# Working through substitutions in a minibinder for a YhcH/YjgK/YiaL family protein

The target, a YhcH/YjgK/YiaL family protein from Synergistota: MIYDTIDNFIKELPKFLPRAAELSAFLAAAREKSFDELEGADFSPLDLRFGEYDTKPAEEIPFEAHKRYWDLQIVVEGEELIGYAPLESLSPKTPYDEENDVAFYEGEGQELKLARGLAILLAPWEGHRPGTSAGKTPRHVRKIVVKLPWRP

The starting binder, 78 residues long: LSKEQMKNLLRQSIRFLEEYPDPEFGFGVRGMIAIQVVRISQAEGPDPEIEEVRQTVEDNPDDVDIVIEQAKKLLALI

In silico complex, binder last:
Amino acid sequence: MIYDTIDNFIKELPKFLPRAAELSAFLAAAREKSFDELEGADFSPLDLRFGEYDTKPAEEIPFEAHKRYWDLQIVVEGEELIGYAPLESLSPKTPYDEENDVAFYEGEGQELKLARGLAILLAPWEGHRPGTSAGKTPRHVRKIVVKLPWRP
Amino acid sequence: LSKEQMKNLLRQSIRFLEEYPDPEFGFGVRGMIAIQVVRISQAEGPDPEIEEVRQTVEDNPDDVDIVIEQAKKLLALI
């Protein structure tokens, strides 16, 4: 897991990850542009998942992990907590869903803030619990998840 | 993240690479390890041995064996 500013991701990340040139261009744009401008732009061949939701209490959201893709998660508007745990510290809840590239887990982890200017990179088999808030008040969040191939 | 948390994340990434013999998987985990090495090296400040580790990883970004060797070297230095 890498948790850092978008500025530090731009300096370090693209040269070590698949699609380095395209990822660099997207990260530079995500620093300066709105969510709607980013959704309207063409960043092919990057697999970008645009999401908009209200946060929930952590007890309502399970941990999850993937097998096929890295997650680079970037909150553009609003803020959320994302829980992190090593998968070996979590208990399986569901079998692996090959169609959706996901399995769900139960347990506890470290809470990390995602807001504008911050990013988290999650490897396959790293447990994470996105979309939560510390209190009972929902927070509106606009987020982009970059799905990066595990293989070059 | 604290220094100890970053070291533990790096150890975990090395363990995943050693436990999974698939070369394509190892290439993916190499990217995570390389970034972790660069970040830890920068957080330690100016040290010639740590800077050599950082520079070696940056000069050899696609060499899984070099990245692992330098990651283990870094953990021994700090």

The binder's second helix lies across a largely hydrophobic patch formed by target Ile2, Leu13, Phe16, Trp70 and Trp150. Its first helix reaches target Met1, Tyr84 and Pro86, and target Asp4, Glu12, Lys15, Glu88 and Arg151 provide charged partners around the edge.

All structures and binding outcomes here come from computation, not experiment. Each step is compared with the baseline, the best design up to that point.

## Step 1: F27Y and G31A

In the binder's second helix, Phe27 rests against target Pro152 and Gly31 grazes target Phe16. With both substituted, predicted binding is stronger, and this becomes the baseline.

Tyr27 keeps the proline contact, while Ala31 sits against target Phe16. Alanine adds a methyl group and suits a helix better than glycine, a plausible benefit, though neither substitution is tested alone.

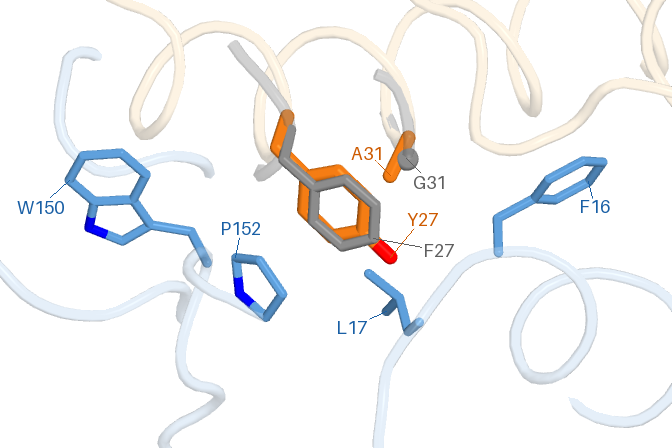
F27Y and G31A near target Phe16, Leu17, Trp150 and Pro152, with old side chains in gray, new ones in orange and target residues in blue. These views use one predicted model apiece and draw its polar contacts as dashes; the text follows the consensus of the predictions, so the two can differ.

## Step 2: F25I and I35S

Binder Phe25 contacts target Trp125 and Trp150, and Ile35, further along the second helix, contacts target Ile2 and Phe16. This pair scores far below the baseline and is dropped.

Both replacements only skim the target, and binder Arg30 loses its hydrogen bond to the target Phe16 backbone. Smaller side chains probably leave the hydrophobic patch poorly covered.

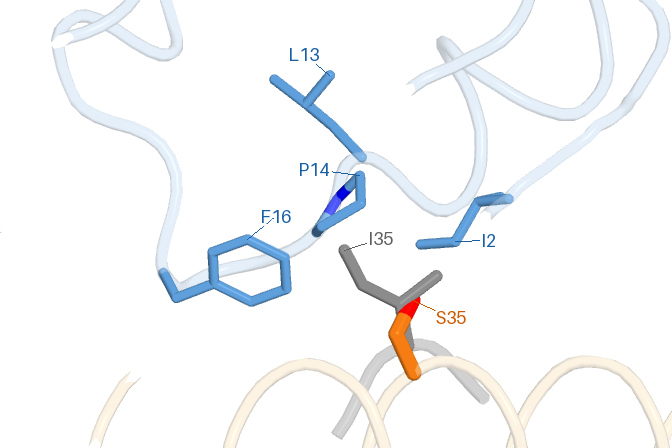
I35S beside target Ile2, Leu13, Pro14 and Phe16.

## Step 3: L9Y

Leu9, in the binder's first helix, lies against target Met1 and Tyr84. Computed binding goes down sharply with tyrosine, so leucine stays.

Tyr9 reaches the same partners, but binder Tyr27 loses target Pro152. The larger ring may shift the binder, although the local contacts do not explain so large a drop.

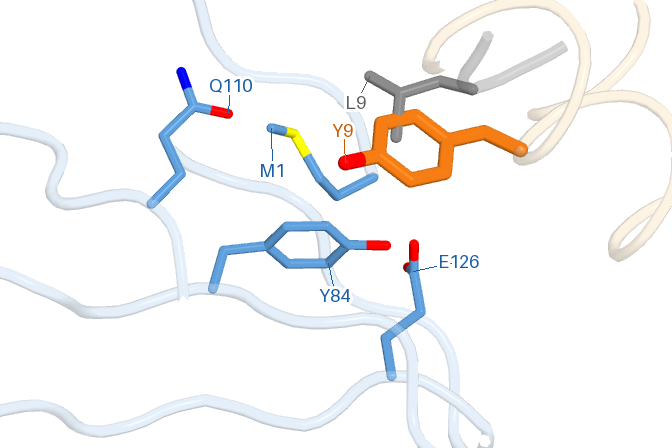
L9Y with target Met1, Tyr84, Gln110 and Glu126.

## Step 4: F16Y

The binder's own Phe16, in the first helix, leans on target Trp125. Adding a hydroxyl leaves predicted binding about the same, and the baseline stands.

Tyr16 only brushes target Pro86, Glu88 and Trp125, while binder Ile35 picks up target Leu17. Close aromatic contact here seems dispensable.

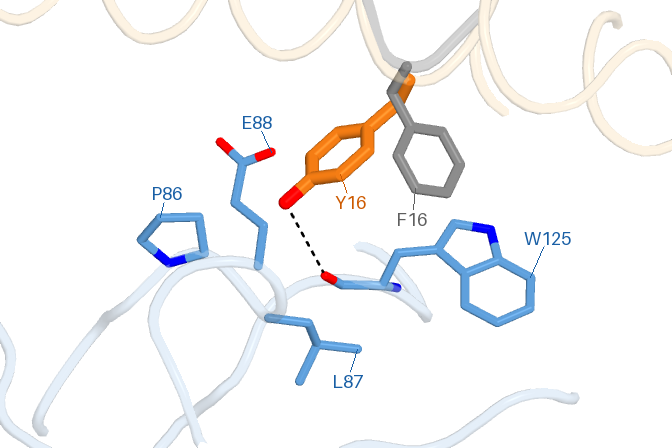
Binder F16Y near target Pro86, Leu87, Glu88 and Trp125.

## Step 5: Q42P

Gln42, late in the binder's second helix, hydrogen-bonds to target Glu12. Proline is computed to be strongly unfavorable and is discarded.

The variant cannot be placed reliably on the target. Proline removes the side-chain hydrogen bond and lacks the backbone NH that a helix uses, so it may also distort the binder.

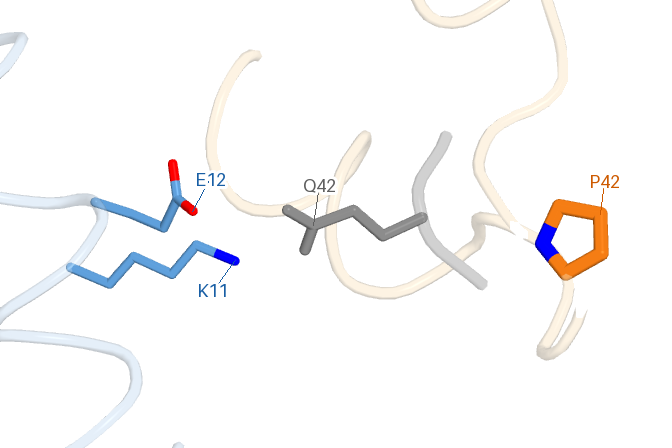
Q42P laid onto the earlier design's pose, near target Lys11 and Glu12.

## Step 6: L1Y, L9Y and V38M

The binder's N-terminal Leu1 touches target Tyr3, Leu9 touches target Met1 and Tyr84, and Val38 in the second helix touches target Phe16. Predicted binding is much weaker with all three enlarged, and none is kept.

No dependable binding arrangement emerges. L9Y is already costly alone, so this says little about the other two.

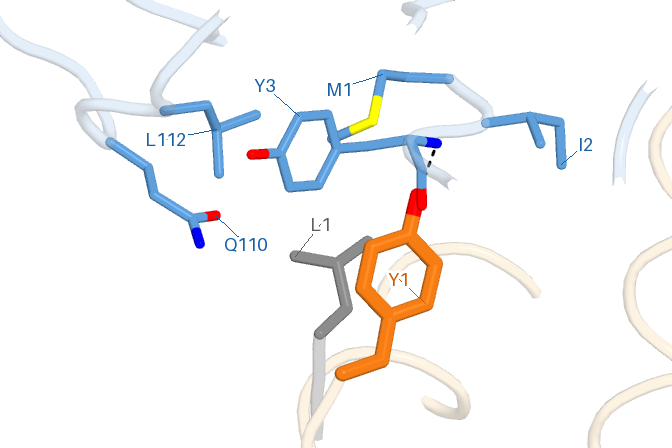
L1Y with target Met1, Ile2, Tyr3, Gln110 and Leu112.

## Step 7: L1F, E24L and Q42R

Binder Leu1 meets target Tyr3, Glu24 in the loop before the second helix forms a salt bridge with target Arg151, and Gln42 hydrogen-bonds to target Glu12. The combination scores below the baseline and is set aside.

Phe1 extends its contacts to target Met1 and Leu112. However, Leu24 touches target Arg151 without pairing its charge, and Arg42 lands near the similarly positive target Lys15. The electrostatic costs probably outweigh the added packing.

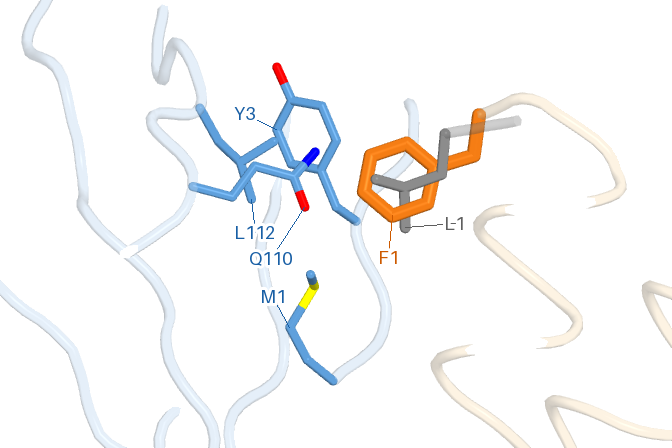
L1F among target Met1, Tyr3, Gln110 and Leu112.

## Step 8: L9Y, F25L and V38I

In the baseline, binder Leu9 contacts target Met1 and Tyr84, Phe25 contacts target Trp125 and Trp150, and Val38 contacts target Phe16. These substitutions are predicted to destabilize the complex, so the baseline holds.

All those contacts survive. Tyr9 adds a hydrogen bond to target Gln110, and Ile38 reaches target Glu12. The contacts offer no explanation, but L9Y is a suspect given step 3.

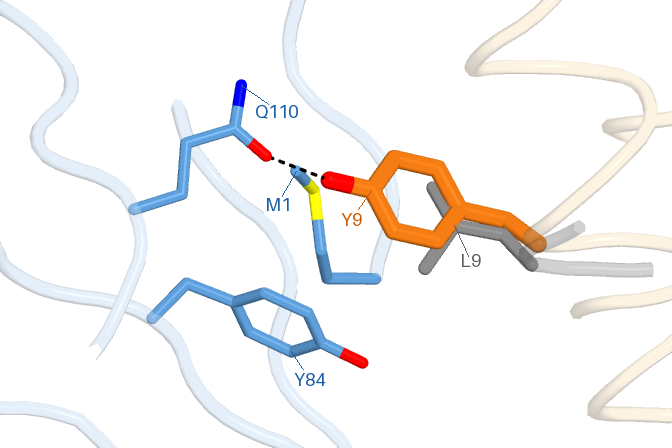
L9Y beside target Met1, Tyr84 and Gln110.

## Step 9: Q5I and R30A

Gln5 in the binder's first helix lightly touches target Gln110, and Arg30 in the second hydrogen-bonds to the target Phe16 backbone. Computed binding goes down, and the pair is dropped.

Ile5 remains a marginal contact, and Ala30 has no consistent partner. Losing a hydrogen bond without gaining packing is the likely cost.

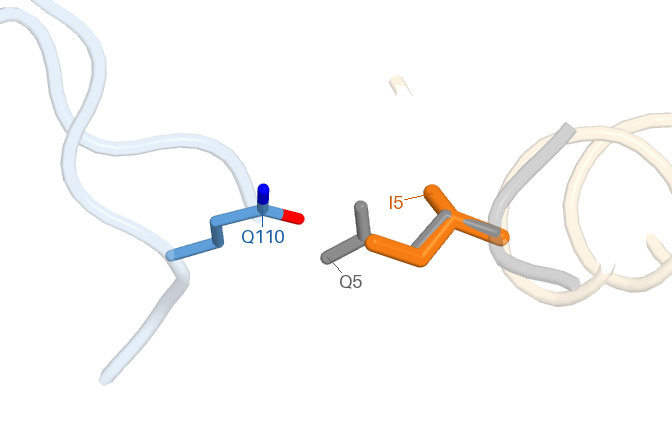
Q5I next to target Gln110.

## Step 10: Q12M

Gln12, in the binder's first helix, sits against target Pro86. Methionine gives weaker predicted binding and is not retained.

Met12 also touches the proline, so the contacts leave this unexplained. Gln12 hydrogen-bonds to target Tyr84 in the starting model, which hints that the location suits a polar side chain.

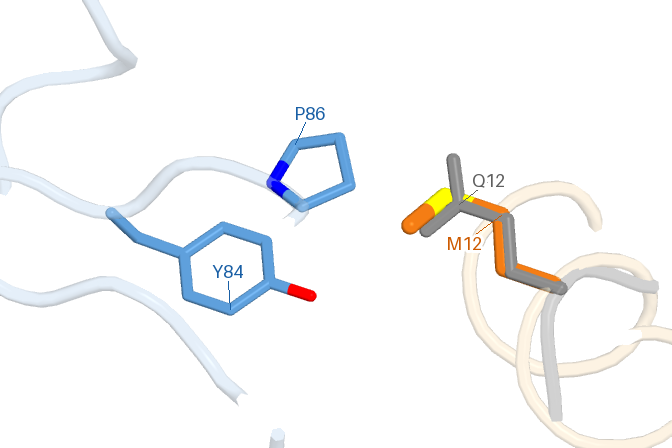
Q12M with target Tyr84 and Pro86.

## Step 11: Y27L, Q36I and R39A

Along the binder's second helix, Tyr27 contacts target Pro152, Gln36 grazes target Met1 and Ile2, and Arg39 forms a salt bridge with target Asp4. The variant scores far below the baseline and is discarded.

Its position on the target is too uncertain to read contacts from. An aromatic ring, an amide and a charge disappear together, and any of them could matter.

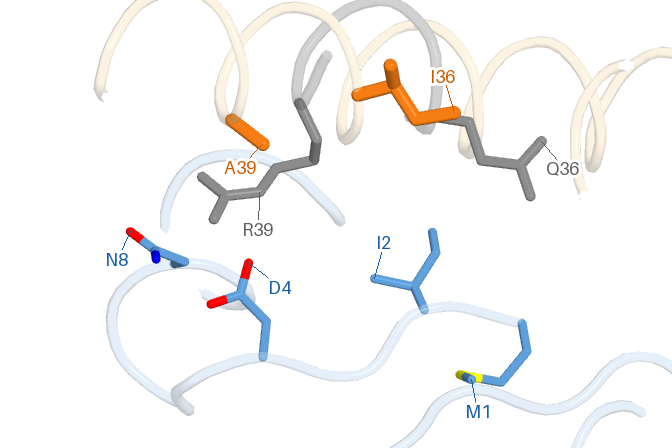
R39A and Q36I laid onto the earlier design's pose, near target Met1, Ile2, Asp4 and Asn8.

## Step 12: G28L

Gly28, in the binder's second helix, makes only glancing contact with target Trp70 and Trp150. Leucine is predicted to stabilize the complex and joins the baseline.

Leu28 nestles among target Leu17, Trp70 and Leu148, apparently filling hydrophobic space that glycine leaves empty. Binder Tyr27 gains target Leu17 and a hydrogen bond to the target Pro149 backbone. Binder Arg30 loses its hydrogen bond, so that bond is evidently not essential.

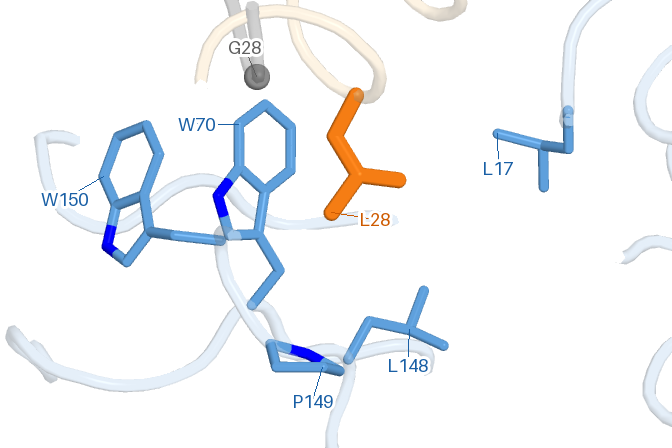
G28L among target Leu17, Trp70, Leu148, Pro149 and Trp150.

## Step 13: M32E

Met32, midway along the binder's second helix, contacts target Met1, Ile2, Trp70 and Trp125. Glutamate scores about level with the baseline, so methionine stays.

Glu32 still touches target Ile2 and Trp70, adds target Leu121 and hydrogen-bonds to the target Met1 backbone. It also approaches the negative target Glu126. The new bond and the repulsion may roughly cancel.

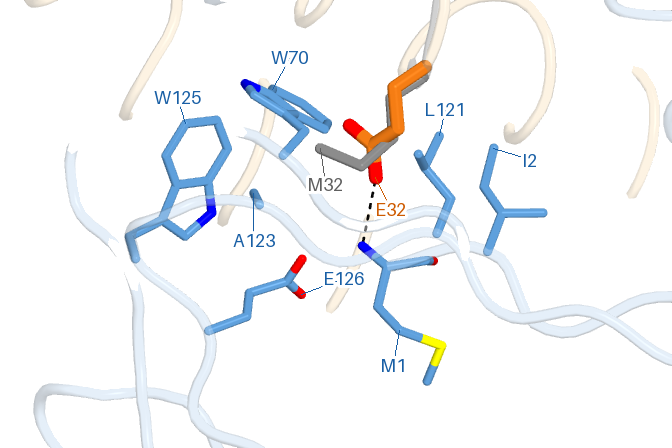
M32E with target Met1, Ile2, Trp70, Leu121, Ala123, Trp125 and Glu126.

## Step 14: Q36L

One turn further on, binder Gln36 now rests against target Ile2. Computed binding falls steeply with leucine, which is rejected.

Leu36 hardly reaches that residue, and binder Leu9, Ala31 and Met32 lose target Tyr84, Leu17 and Trp125 respectively. Glutamine's shape or polar tip may help seat the helix beside the target's N-terminus.

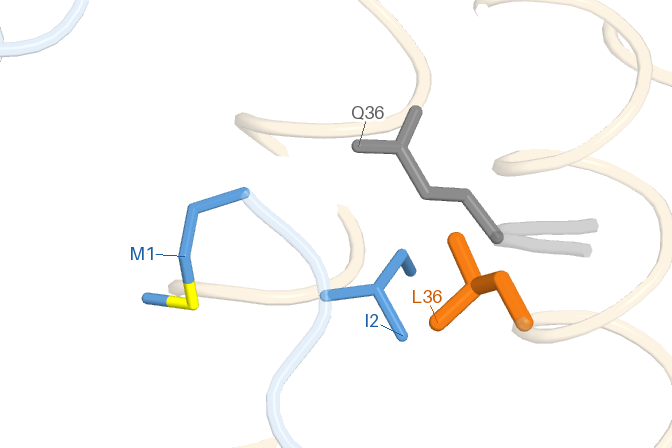
Q36L beside target Met1 and Ile2.

## Step 15: F16K

Binder Phe16 still lies against target Trp125. Lysine is computed to be favorable and is carried forward.

Lys16 keeps that contact. Binder Gln12 also gains target Trp125, and binder Tyr20 gains target Trp150 and Pro152, while binder Tyr27 gives up contacts in that region. Lysine can lay its carbon chain on a ring and leave its charge in water, which may suit this spot, though the wider rearrangement could matter as much.

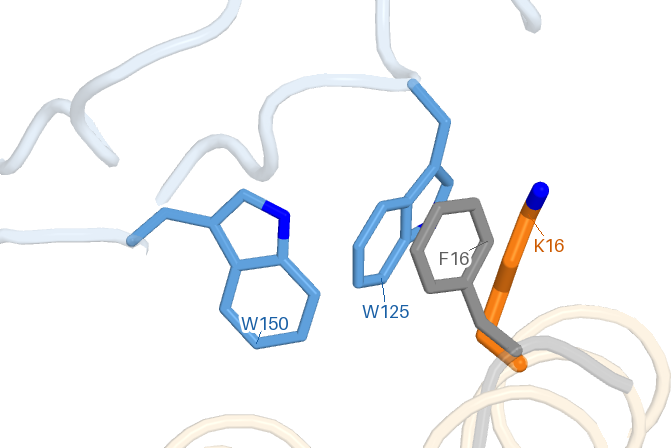
Binder F16K near target Trp125 and Trp150.

## Step 16: Q5F, Q12R and I33V

Binder Gln5 now hydrogen-bonds to target Gln110. Gln12 hydrogen-bonds to target Tyr84 and touches target Trp125, while Ile33 in the second helix has no lasting target contact. Computed binding goes up, making this the baseline.

Phe5 spreads over target Met1, Tyr84 and Gln110, as binder Leu9 lets go of that tyrosine. Arg12 lies against target Pro86, and Val33 stays out of the interface. The new aromatic packing is an appealing explanation, but the three contributions cannot be separated.

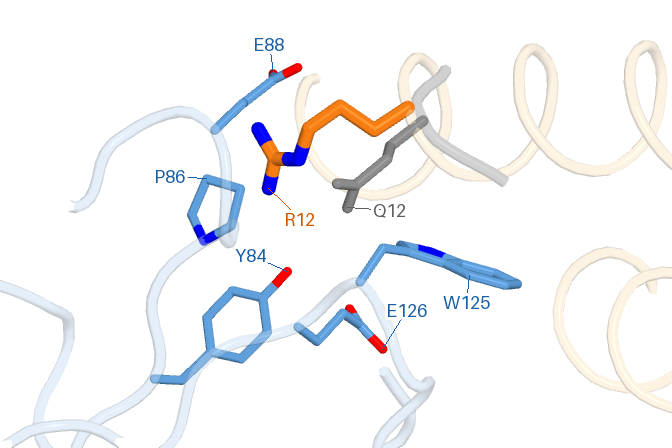
Q12R with target Tyr84, Pro86, Glu88, Trp125 and Glu126.

## Step 17: Y20N

Tyr20, in the loop after the binder's first helix, contacts target Trp150 and Pro152. Predicted binding is essentially unchanged with asparagine, and tyrosine remains.

Asn20 keeps target Trp150 and hydrogen-bonds to target Arg151, which may make up for the lost proline contact.

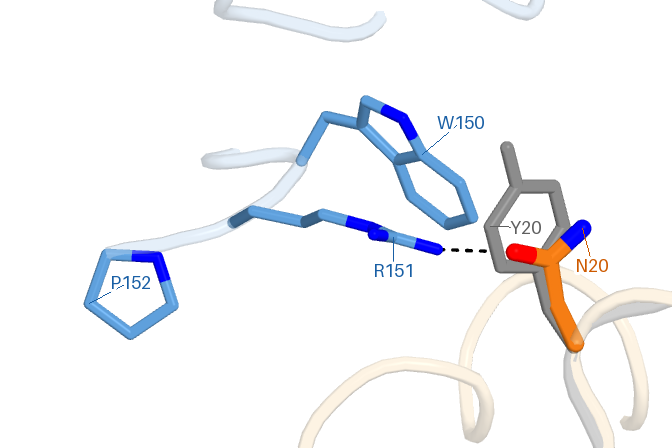
Y20N near target Trp150, Arg151 and Pro152.

## Step 18: K16V and V38H

Binder Lys16 touches target Trp125, and binder Val38 touches target Phe16. The pair is computed to be unfavorable and is not adopted.

Both contacts persist, and His38 adds a hydrogen bond to target Glu12. However, binder Ile35 loses target Leu13 and binder Val57 loses target Phe16. Histidine may disturb the neighboring packing, or valine may cost whatever lysine contributes.

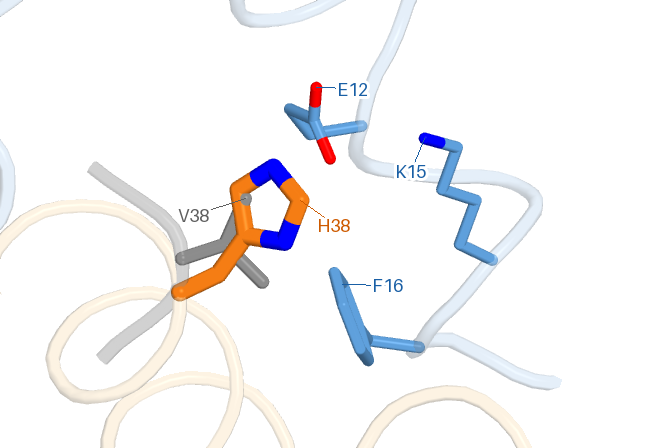
V38H with target Glu12, Lys15 and Phe16.

## The resulting design

The best design overall comes from step 16: LSKEFMKNLLRRSIRKLEEYPDPEFGYLVRAMVAIQVVRISQAEGPDPEIEEVRQTVEDNPDDVDIVIEQAKKLLALI

It carries Q5F, Q12R, F16K, F27Y, G28L, G31A and I33V. Its predicted binding is much stronger than that of the starting design, and the interface is modelled with confidence.

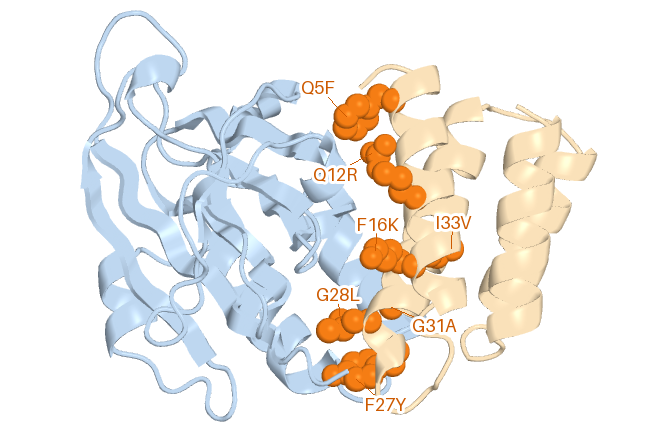
The final complex, with the target in pale blue, the binder in pale orange and side chains that differ from the start as orange spheres.

## What this target wants from a binder

The predictions favor a hydrophobic face on the binder's second helix. The clearest case is Leu28, filling the space by target Leu17, Trp70 and Leu148. Binder Val29 and Met32 also cover target Trp70, while Ala31, Ala34, Ile35 and Val38 surround target Phe16, helped by binder Val57 and Pro61.

At the edges, the favored design has aromatic residues at binder positions 5, 25 and 27, and Lys16 against target Trp125. Binder Gln36 hydrogen-bonds to the target Met1 backbone, and binder Arg39 and Glu58 pair with target Asp4 and Lys15. Binder positions 20 and 32 tolerate a polar replacement that makes a hydrogen bond.

The predictions argue against tyrosine at binder position 9, methionine at 12, leucine at 36 and proline at 42. Shrinking binder positions 25 and 35, or removing its edge salt bridges, also looks risky, though that evidence comes only from combined substitutions. Added hydrophobic bulk is favored where the target has room for it, with polar residues kept around the rim.